# Substitutions in a helical minibinder against a DUF892 family protein

The starting design was a 69-residue minibinder that lay with its second and third helices against a largely helical site on a DUF892 family protein from Chloroflexota.

Target sequence: MTHENSVALLTQFVKAHLERLVLLREFRKTVDDPYFKSALSFTIEDTQEAIARASSRLRQLGEIATSKISDETSEKLLRQGSTRRTPADKIRFVHKGLVMQMAWYDTYVKALRDDPDTQATLVALAEQARLRLERWENMMDELKVSPDKSV

Starting design: MEEARQRVLELLAALRAGSPTAEDIVEALDALRAYYRAIYQAPNATLDNYREVQRHLRELIREWVKVRQ

A model of the two together, with the target as the first chain:
């Protein structure tokens, strides 16, 4: 049996994480606060590791992972990020992305039931994503930045 | 990984012993990032290593808030 579904999901996974790096790197470049820069560096490195692990599994399946996204997509993401002007707005925006990222991992793991080796890769990556979100939420709590303005 | 971890512990102990400056906190953050990189490169690393990093980051943000005030 071919692993066409696994290849498609891993390819989408890599692309999505490359897109998140665009925003994270831009925020890291533009913030002045050394703690916030460091928090972004942790998140960037963790995201790069996720891409590396997903790309390694793609190679095991006989595929080559993309390493870049289009300039058009990059420009769109940067415009979206530029509307977050204050440090608190940037922190909330990254948090929202990390929360959405957890939903992706849940979906991807379920969709890989027929490929246990790829599923195991994503389960491990989901655990790292949980830690990534927790790290960010701990920082928000200490800075008194609300994770959600709905209440 | 253990060498980077010991550097983090040294810097945190120094912070706890005194009144850290912003520069002291940045130095500890840099060491903690180096330890973090070492964890994901190490085949024997566990989830507990990552949890330790998160505890130390929480300690450092608390110190950062104090220094910034």
């Amino acid at each position: 049996m071919t692993h066409e579904n696994s290849v498609a999901l891993l390819t989408q996974f890599v692309k999505a994480h490359l897109e998140r790096l665009v925003l994270l790197r831009e925020f890291r470049k533009t913030v002045d606060d050394p703690y916030f820069k460091s928090a972004l560096s942790f998140t960037i490195e963790d995201t790069q590791e996720a891409i590396a692990r997903a790309s390694s599994r793609l190679r095991q399946l006989g595929e080559i992972a993309t390493s870049k996204i289009s300039d058009e997509t990059s420009e769109k993401l940067l415009r979206q990020g530029s509307t977050r002007r204050t440090p608190a707005d940037k922190i909330r925006f990254v948090h929202k992305g990390l929360v959405m990222q957890m939903a992706w991992y849940d979906t991807y793991v379920k969709a890989l039931r027929d490929d246990p080796d790829t599923q195991a890769t994503l389960v491990a990556l989901a655990e790292q994503a949980r830690l990534r979100l927790e790290r960010w939420e701990n920082m928000m709590d200490e800075l008194k930045v609300s994770p959600d303005k709905s209440v | 990984m253990e060498e980077a971890r010991q550097r983090v512990l040294e810097l945190l102990a120094a912070l706890r012993a005194g009144s850290p400056t912003a520069e002291d906190i940045v130095e500890a953050l840099d060491a903690l990032r180096a330890y973090y990189r070492a964890i994901y490169q190490a085949p024997n690393a566990t989830l507990d290593n990552y949890r330790e990093v998160q505890r130390h980051l929480r300690e450092l943000i608390r110190e950062w808030v104090k220094v910034r005030q």

Binder L32, V53 and L57 gathered around target F42, while binder I61 and W64 met target Y35. Binder R33, R37, R58, R62 and R68 paired with acidic groups across the site. All structures and outcomes here come from computation, not from measured binding. Each mutant was compared with the working design, the best one found up to that point.

## R to N at position 37

Replacing R with N at position 37, in the binder's second helix, brought a large predicted loss. R37 had formed a salt bridge with target E45, and the mutant could not be placed reliably. The short amide probably could not reach that carboxylate.

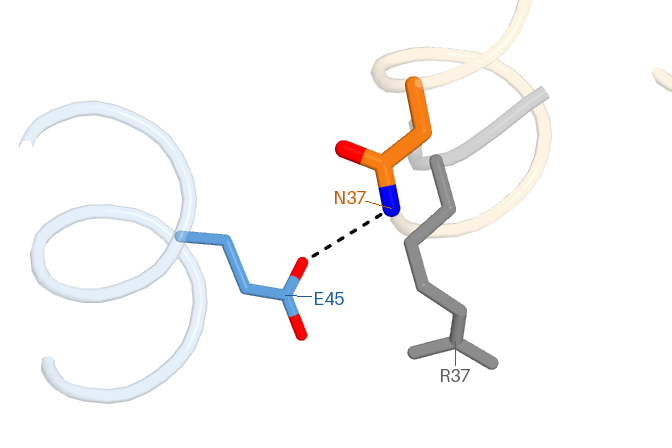
R to N at position 37 near target E45, with the old side chain gray, the new one orange and target residues blue. In every panel, a dashed line is a polar contact in that particular model; the text counts only contacts that most of the models share.

## Q to R at position 54

With R in place of Q at position 54, in the third helix, the modelled interaction became much weaker. Q54 had touched target L131 and hydrogen-bonded to E134 and R135. No dependable binding mode emerged, perhaps because a long, positive side chain was hard to accommodate beside target R135.

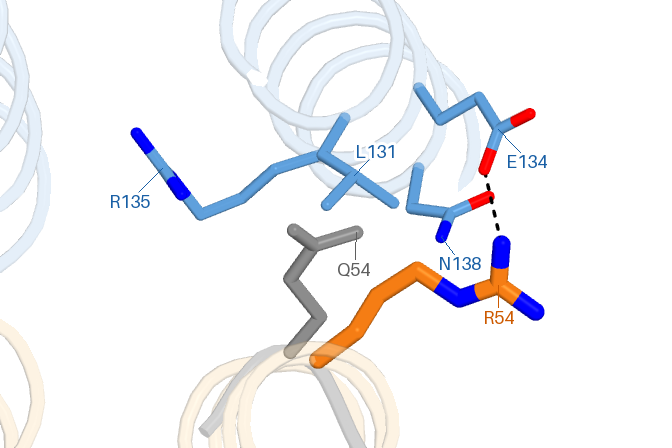
Q to R at position 54, with target L131, E134, R135 and N138.

## W to L at position 64

Substituting L for W at position 64 caused a large predicted loss. The indole, late in the third helix, had covered target D33, P34 and Y35 and hydrogen-bonded to D33. The mutant's placement was uncertain, but leucine offers less surface and no side-chain donor, and either could have mattered.

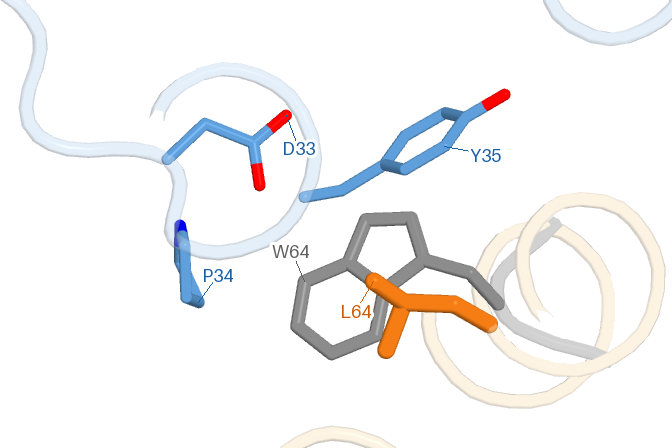
W to L at position 64, with target D33, P34 and Y35.

## R to I at position 58

The modelled interaction weakened sharply when R became I at position 58. From the third helix, R58 had hydrogen-bonded to target N138 and formed salt bridges with D141 and E142. No reliable complex was found, suggesting that a hydrocarbon side chain suited this polar patch poorly.

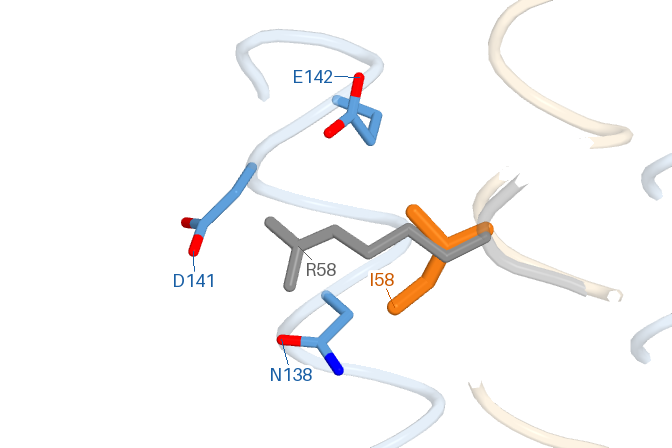
R to I at position 58, with target N138, D141 and E142.

## R to L at position 68

Changing R to L at position 68 also gave a large predicted loss. R68, near the binder's C terminus, had paired with D33 in a target loop, which leucine could not do. The mutant had no trustworthy orientation, so the missing ion pair was only a possible cause.

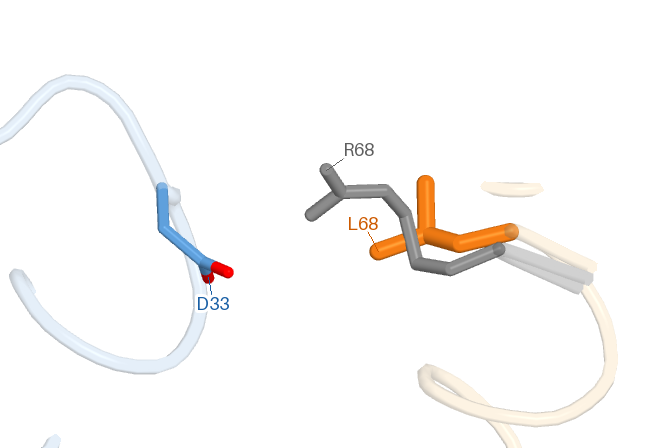
R to L at position 68 near target D33, with the mutant superimposed on the earlier design's pose.

## Y to K at position 40

The substitution of K for Y at position 40 made the modelled interaction stronger. Y40, in the second helix, had simply rested against target E49. K40 kept that contact and added a salt bridge to target D46, so a flexible, positive side chain appeared to suit this acidic stretch. Elsewhere, binder Y50 gained a hydrogen bond to target Q128, while binder Q54 lost its bond to target R135. This mutant became the working design.

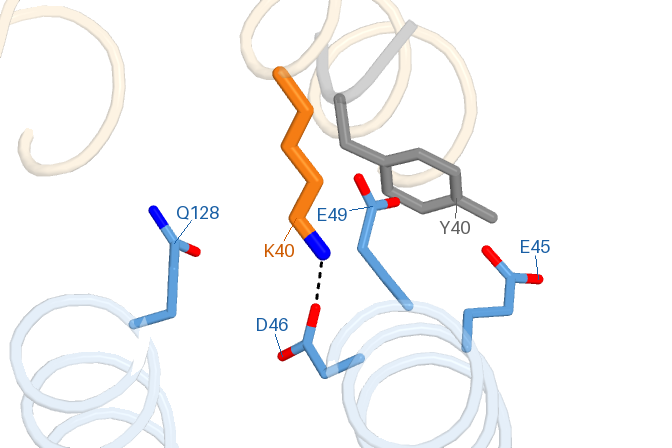
Y to K at position 40, with target E45, D46, E49 and Q128.

## R to L at position 33

In the K40 design, changing R to L at position 33 left the modelled interaction about the same. Leucine preserved this second-helix position's contacts with target S41 and F42 but gave up the salt bridge to E45. Binder R37 and K40 settled against that glutamate, possibly compensating. The working design kept R33.

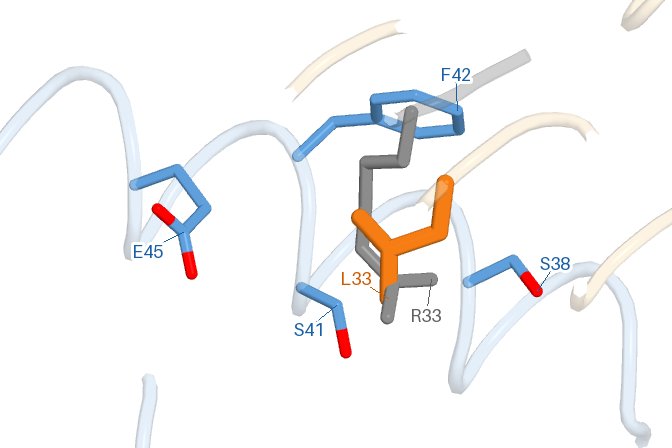
R to L at position 33, with target S38, S41, F42 and E45.

## W to F at position 64

A large predicted loss followed the change from W to F at position 64. F64 still lay against target D33, P34 and Y35, but the hydrogen bond to D33 disappeared, as did several farther along the interface. Taken with the leucine mutant, this suggested that the indole's size or donor group mattered beyond simple hydrophobicity.

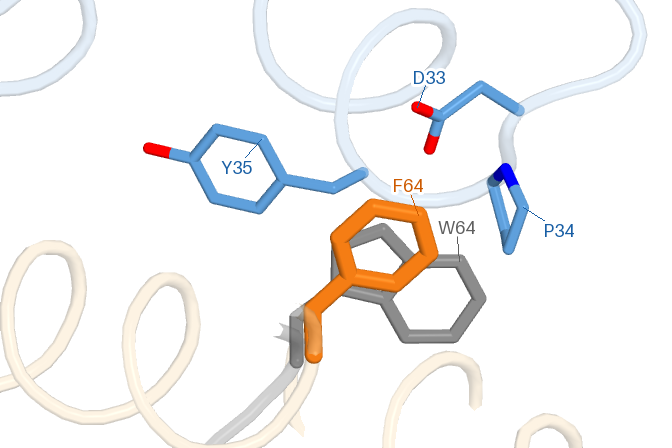
W to F at position 64, with target D33, P34 and Y35.

## R to Y at position 37

Putting Y in place of R at position 37 weakened the modelled interaction. The salt bridge to target E45 vanished, and Y37 found no lasting partner. Neighbouring binder Y36 also lost its hydrogen bonds to target Q128 and R135. The bulky ring apparently could not direct its hydroxyl toward E45.

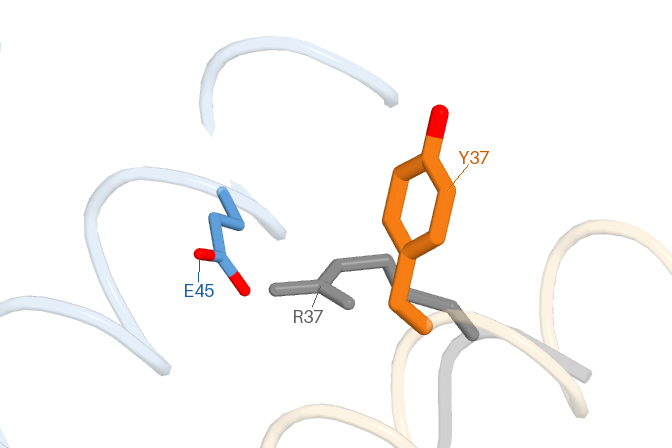
R to Y at position 37, with target E45.

## L to R at position 32

When L was changed to R at position 32, the predicted loss was large. L32, in the second helix, had made a nonpolar contact with target F42, and the mutant could not be positioned with any certainty. A long, charged side chain probably disrupted the hydrophobic cluster around that ring.

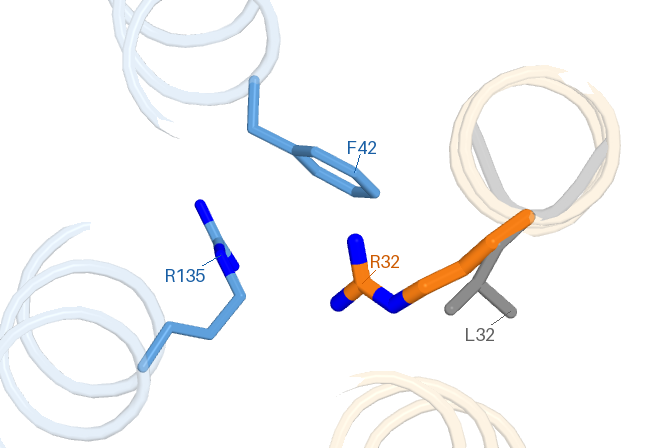
L to R at position 32 near target F42 and R135, with the mutant superimposed on the earlier design's pose.

## L to F at position 60

Exchanging L for F at position 60 made the modelled interaction much weaker. L60, in the third helix, had only grazed target Y35, and F60 made no persistent contact. Nearby, binder L57 lost its contact with target F42 and its backbone hydrogen bond to target Y35. The larger ring may have disturbed the helix's seating, although its own contacts did not explain the loss.

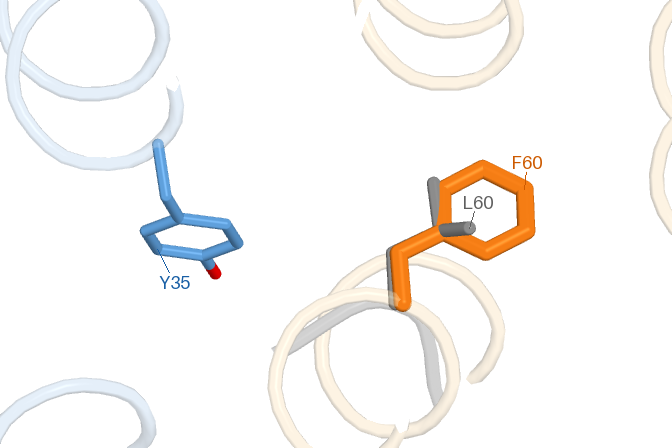
L to F at position 60, with target Y35.

## R to H at position 37

With H substituted for R at position 37, the modelled interaction was essentially unchanged. H37 lay against target E45 and replaced the salt bridge with a hydrogen bond. Considered alongside N and Y, this suggested that the position needed a well-placed polar contact with E45 more than a full charge. R37 was retained.

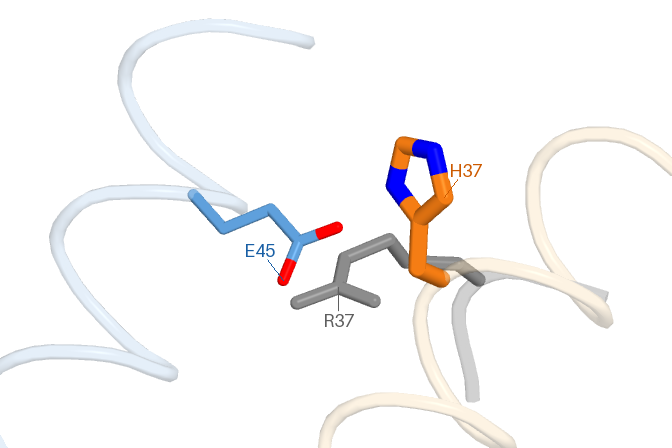
R to H at position 37, with target E45.

## Q to Y at position 54

The change from Q to Y at position 54 produced a large predicted loss. Q54 had hydrogen-bonded to target E134 and the backbone of L131, whereas Y54 merely leaned on target L131 and R135. Binder Y50 also lost its contacts with target Q128 and L131. Like arginine, tyrosine was probably too large for this polar niche.

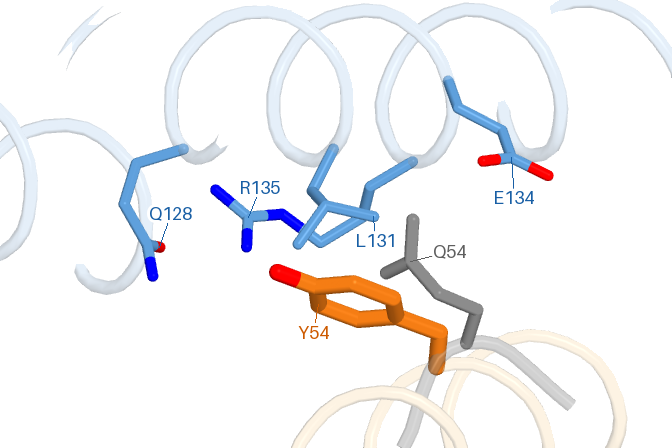
Q to Y at position 54, with target Q128, L131, E134 and R135.

## R to H at position 58

Replacing R with H at position 58 made little difference to the modelled interaction. The salt bridges to target D141 and E142 were lost, but H58 stayed against N138 and E142 and hydrogen-bonded to the latter. The contrast with isoleucine implied that polar bonding mattered more here than charge itself. The working design kept R58.

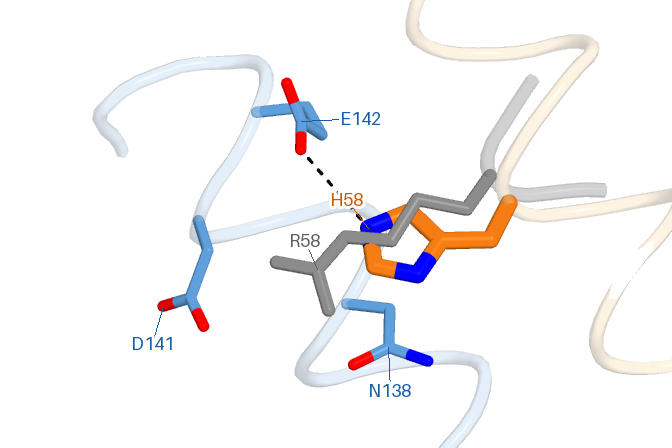
R to H at position 58, with target N138, D141 and E142.

## Q to N at position 54

Shortening Q to N at position 54 yielded a predicted gain. N54 preserved the hydrogen bonds to target E134 and the L131 backbone and added one to target R135. Binder L47 came against target E127 and L131, and binder I61 reached target M139. The smaller amide may have let the third helix sit more snugly. This mutant, carrying K40 and N54, became the working design.

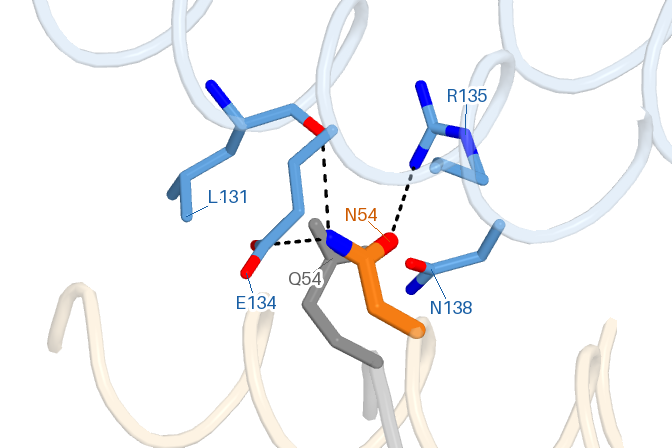
Q to N at position 54, with target L131, E134, R135 and N138.

## R to L at position 33, with N54 present

In the new working design, R to L at position 33 gave neither a clear predicted gain nor a loss. Here R33 had sat near the like-charged target R28. Leucine removed that pairing and still touched target S41 and F42, but binder L47 lost contact with target E127 and L131. These effects may have offset each other, and R33 stayed.

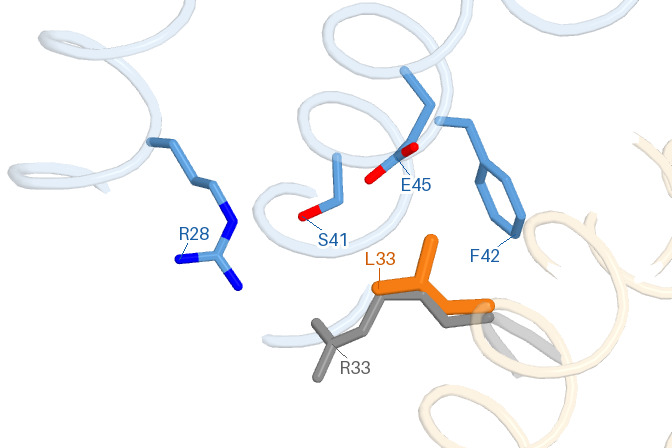
R to L at position 33, with target R28, S41, F42 and E45.

## I to L at position 61

The modelled interaction held steady when I was replaced by L at position 61. Both side chains extended from the third helix to target Y35, M139, E142 and L143. This mostly nonpolar patch seemed to accept either branching pattern, and I61 was kept.

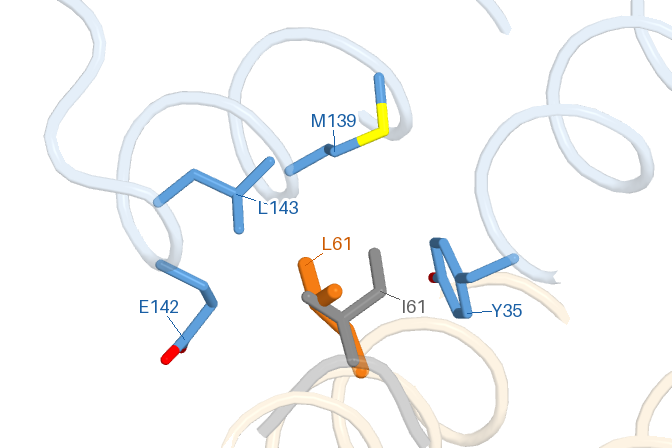
I to L at position 61, with target Y35, M139, E142 and L143.

## Y to E at position 36

Substituting E for Y at position 36 left the modelled interaction roughly as strong as before. Y36, in the second helix, had touched target F42 and hydrogen-bonded to D46 and R135. E36 kept the F42 contact and formed a salt bridge with R135, but brought its negative charge close to D46. Attraction and repulsion probably balanced, and the working design retained Y36.

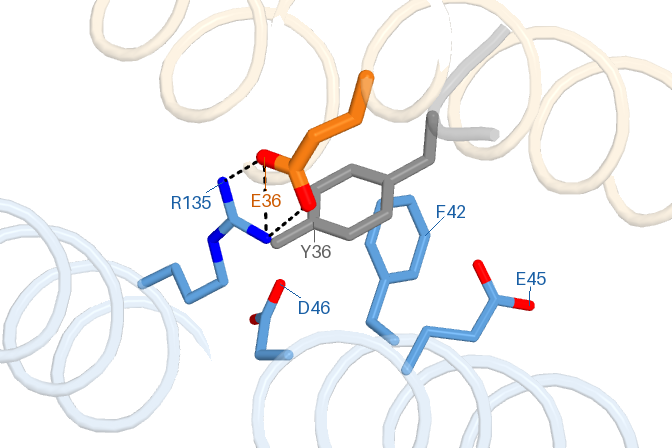
Y to E at position 36, with target F42, E45, D46 and R135.

## L to D at position 32

Changing L to D at position 32 led to a large predicted loss. D32 gave up the contact with target F42 and found no stable replacement. Other contacts shifted, including a new salt bridge from binder R51 to target E134. Since both charges had fared poorly here, the position appeared to need a nonpolar side chain.

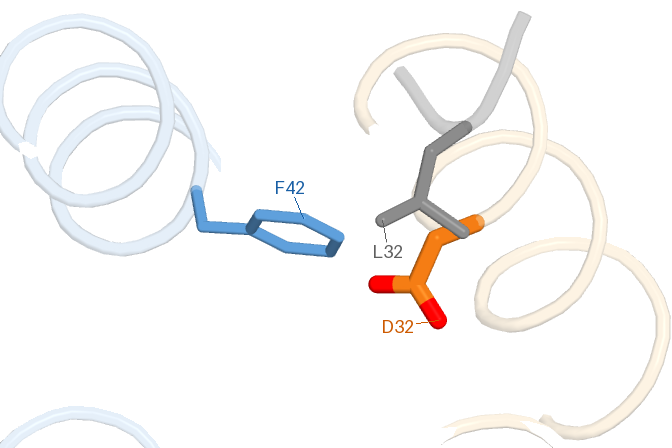
L to D at position 32, with target F42.

## The resulting design

The best design carried Y to K at position 40 and Q to N at position 54. Its modelled interaction was much stronger than that of the starting design, and its interface was predicted with confidence.

Final sequence: MEEARQRVLELLAALRAGSPTAEDIVEALDALRAYYRAIKQAPNATLDNYREVNRHLRELIREWVKVRQ

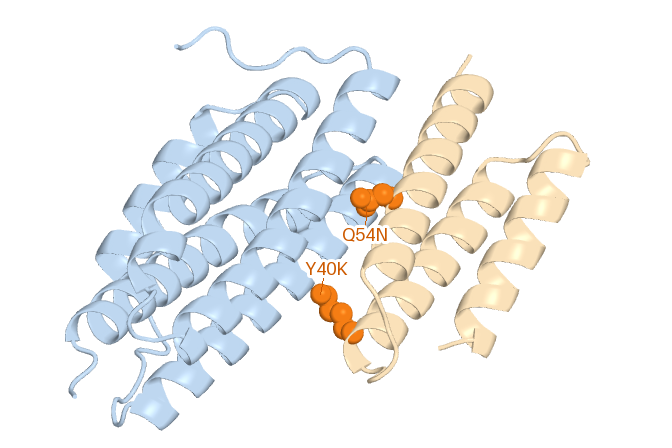
The final complex, with the target pale blue, the binder pale orange and the side chains that differ from the start shown as orange spheres.

## What the predictions favored

The predictions favored a nonpolar centre, with binder L32, V53 and L57 around target F42 and either I or L at binder position 61 near target Y35, M139 and L143. Binder W64, over target P34 and Y35, was preferred to smaller hydrophobic residues, although its hydrogen bond to target D33 was absent from the final model.

Around this centre, they favored polar side chains matched to their partners: K at position 40 for target D46 and E49, R or H at position 37 for target E45, and R or H at position 58 for the patch around target E142. Position 54 did best with a short amide bonding to target E134, R135 and the L131 backbone. Binder positions 33 and 36 tolerated the substitutions tried.

The predictions disfavored either charge at binder position 32, bulky side chains at 54 and 60, and residues that could not engage the acidic partners of 37 and 58. They also disfavored L at position 68 in the starting design, though the R68 salt bridge did not persist in the final model.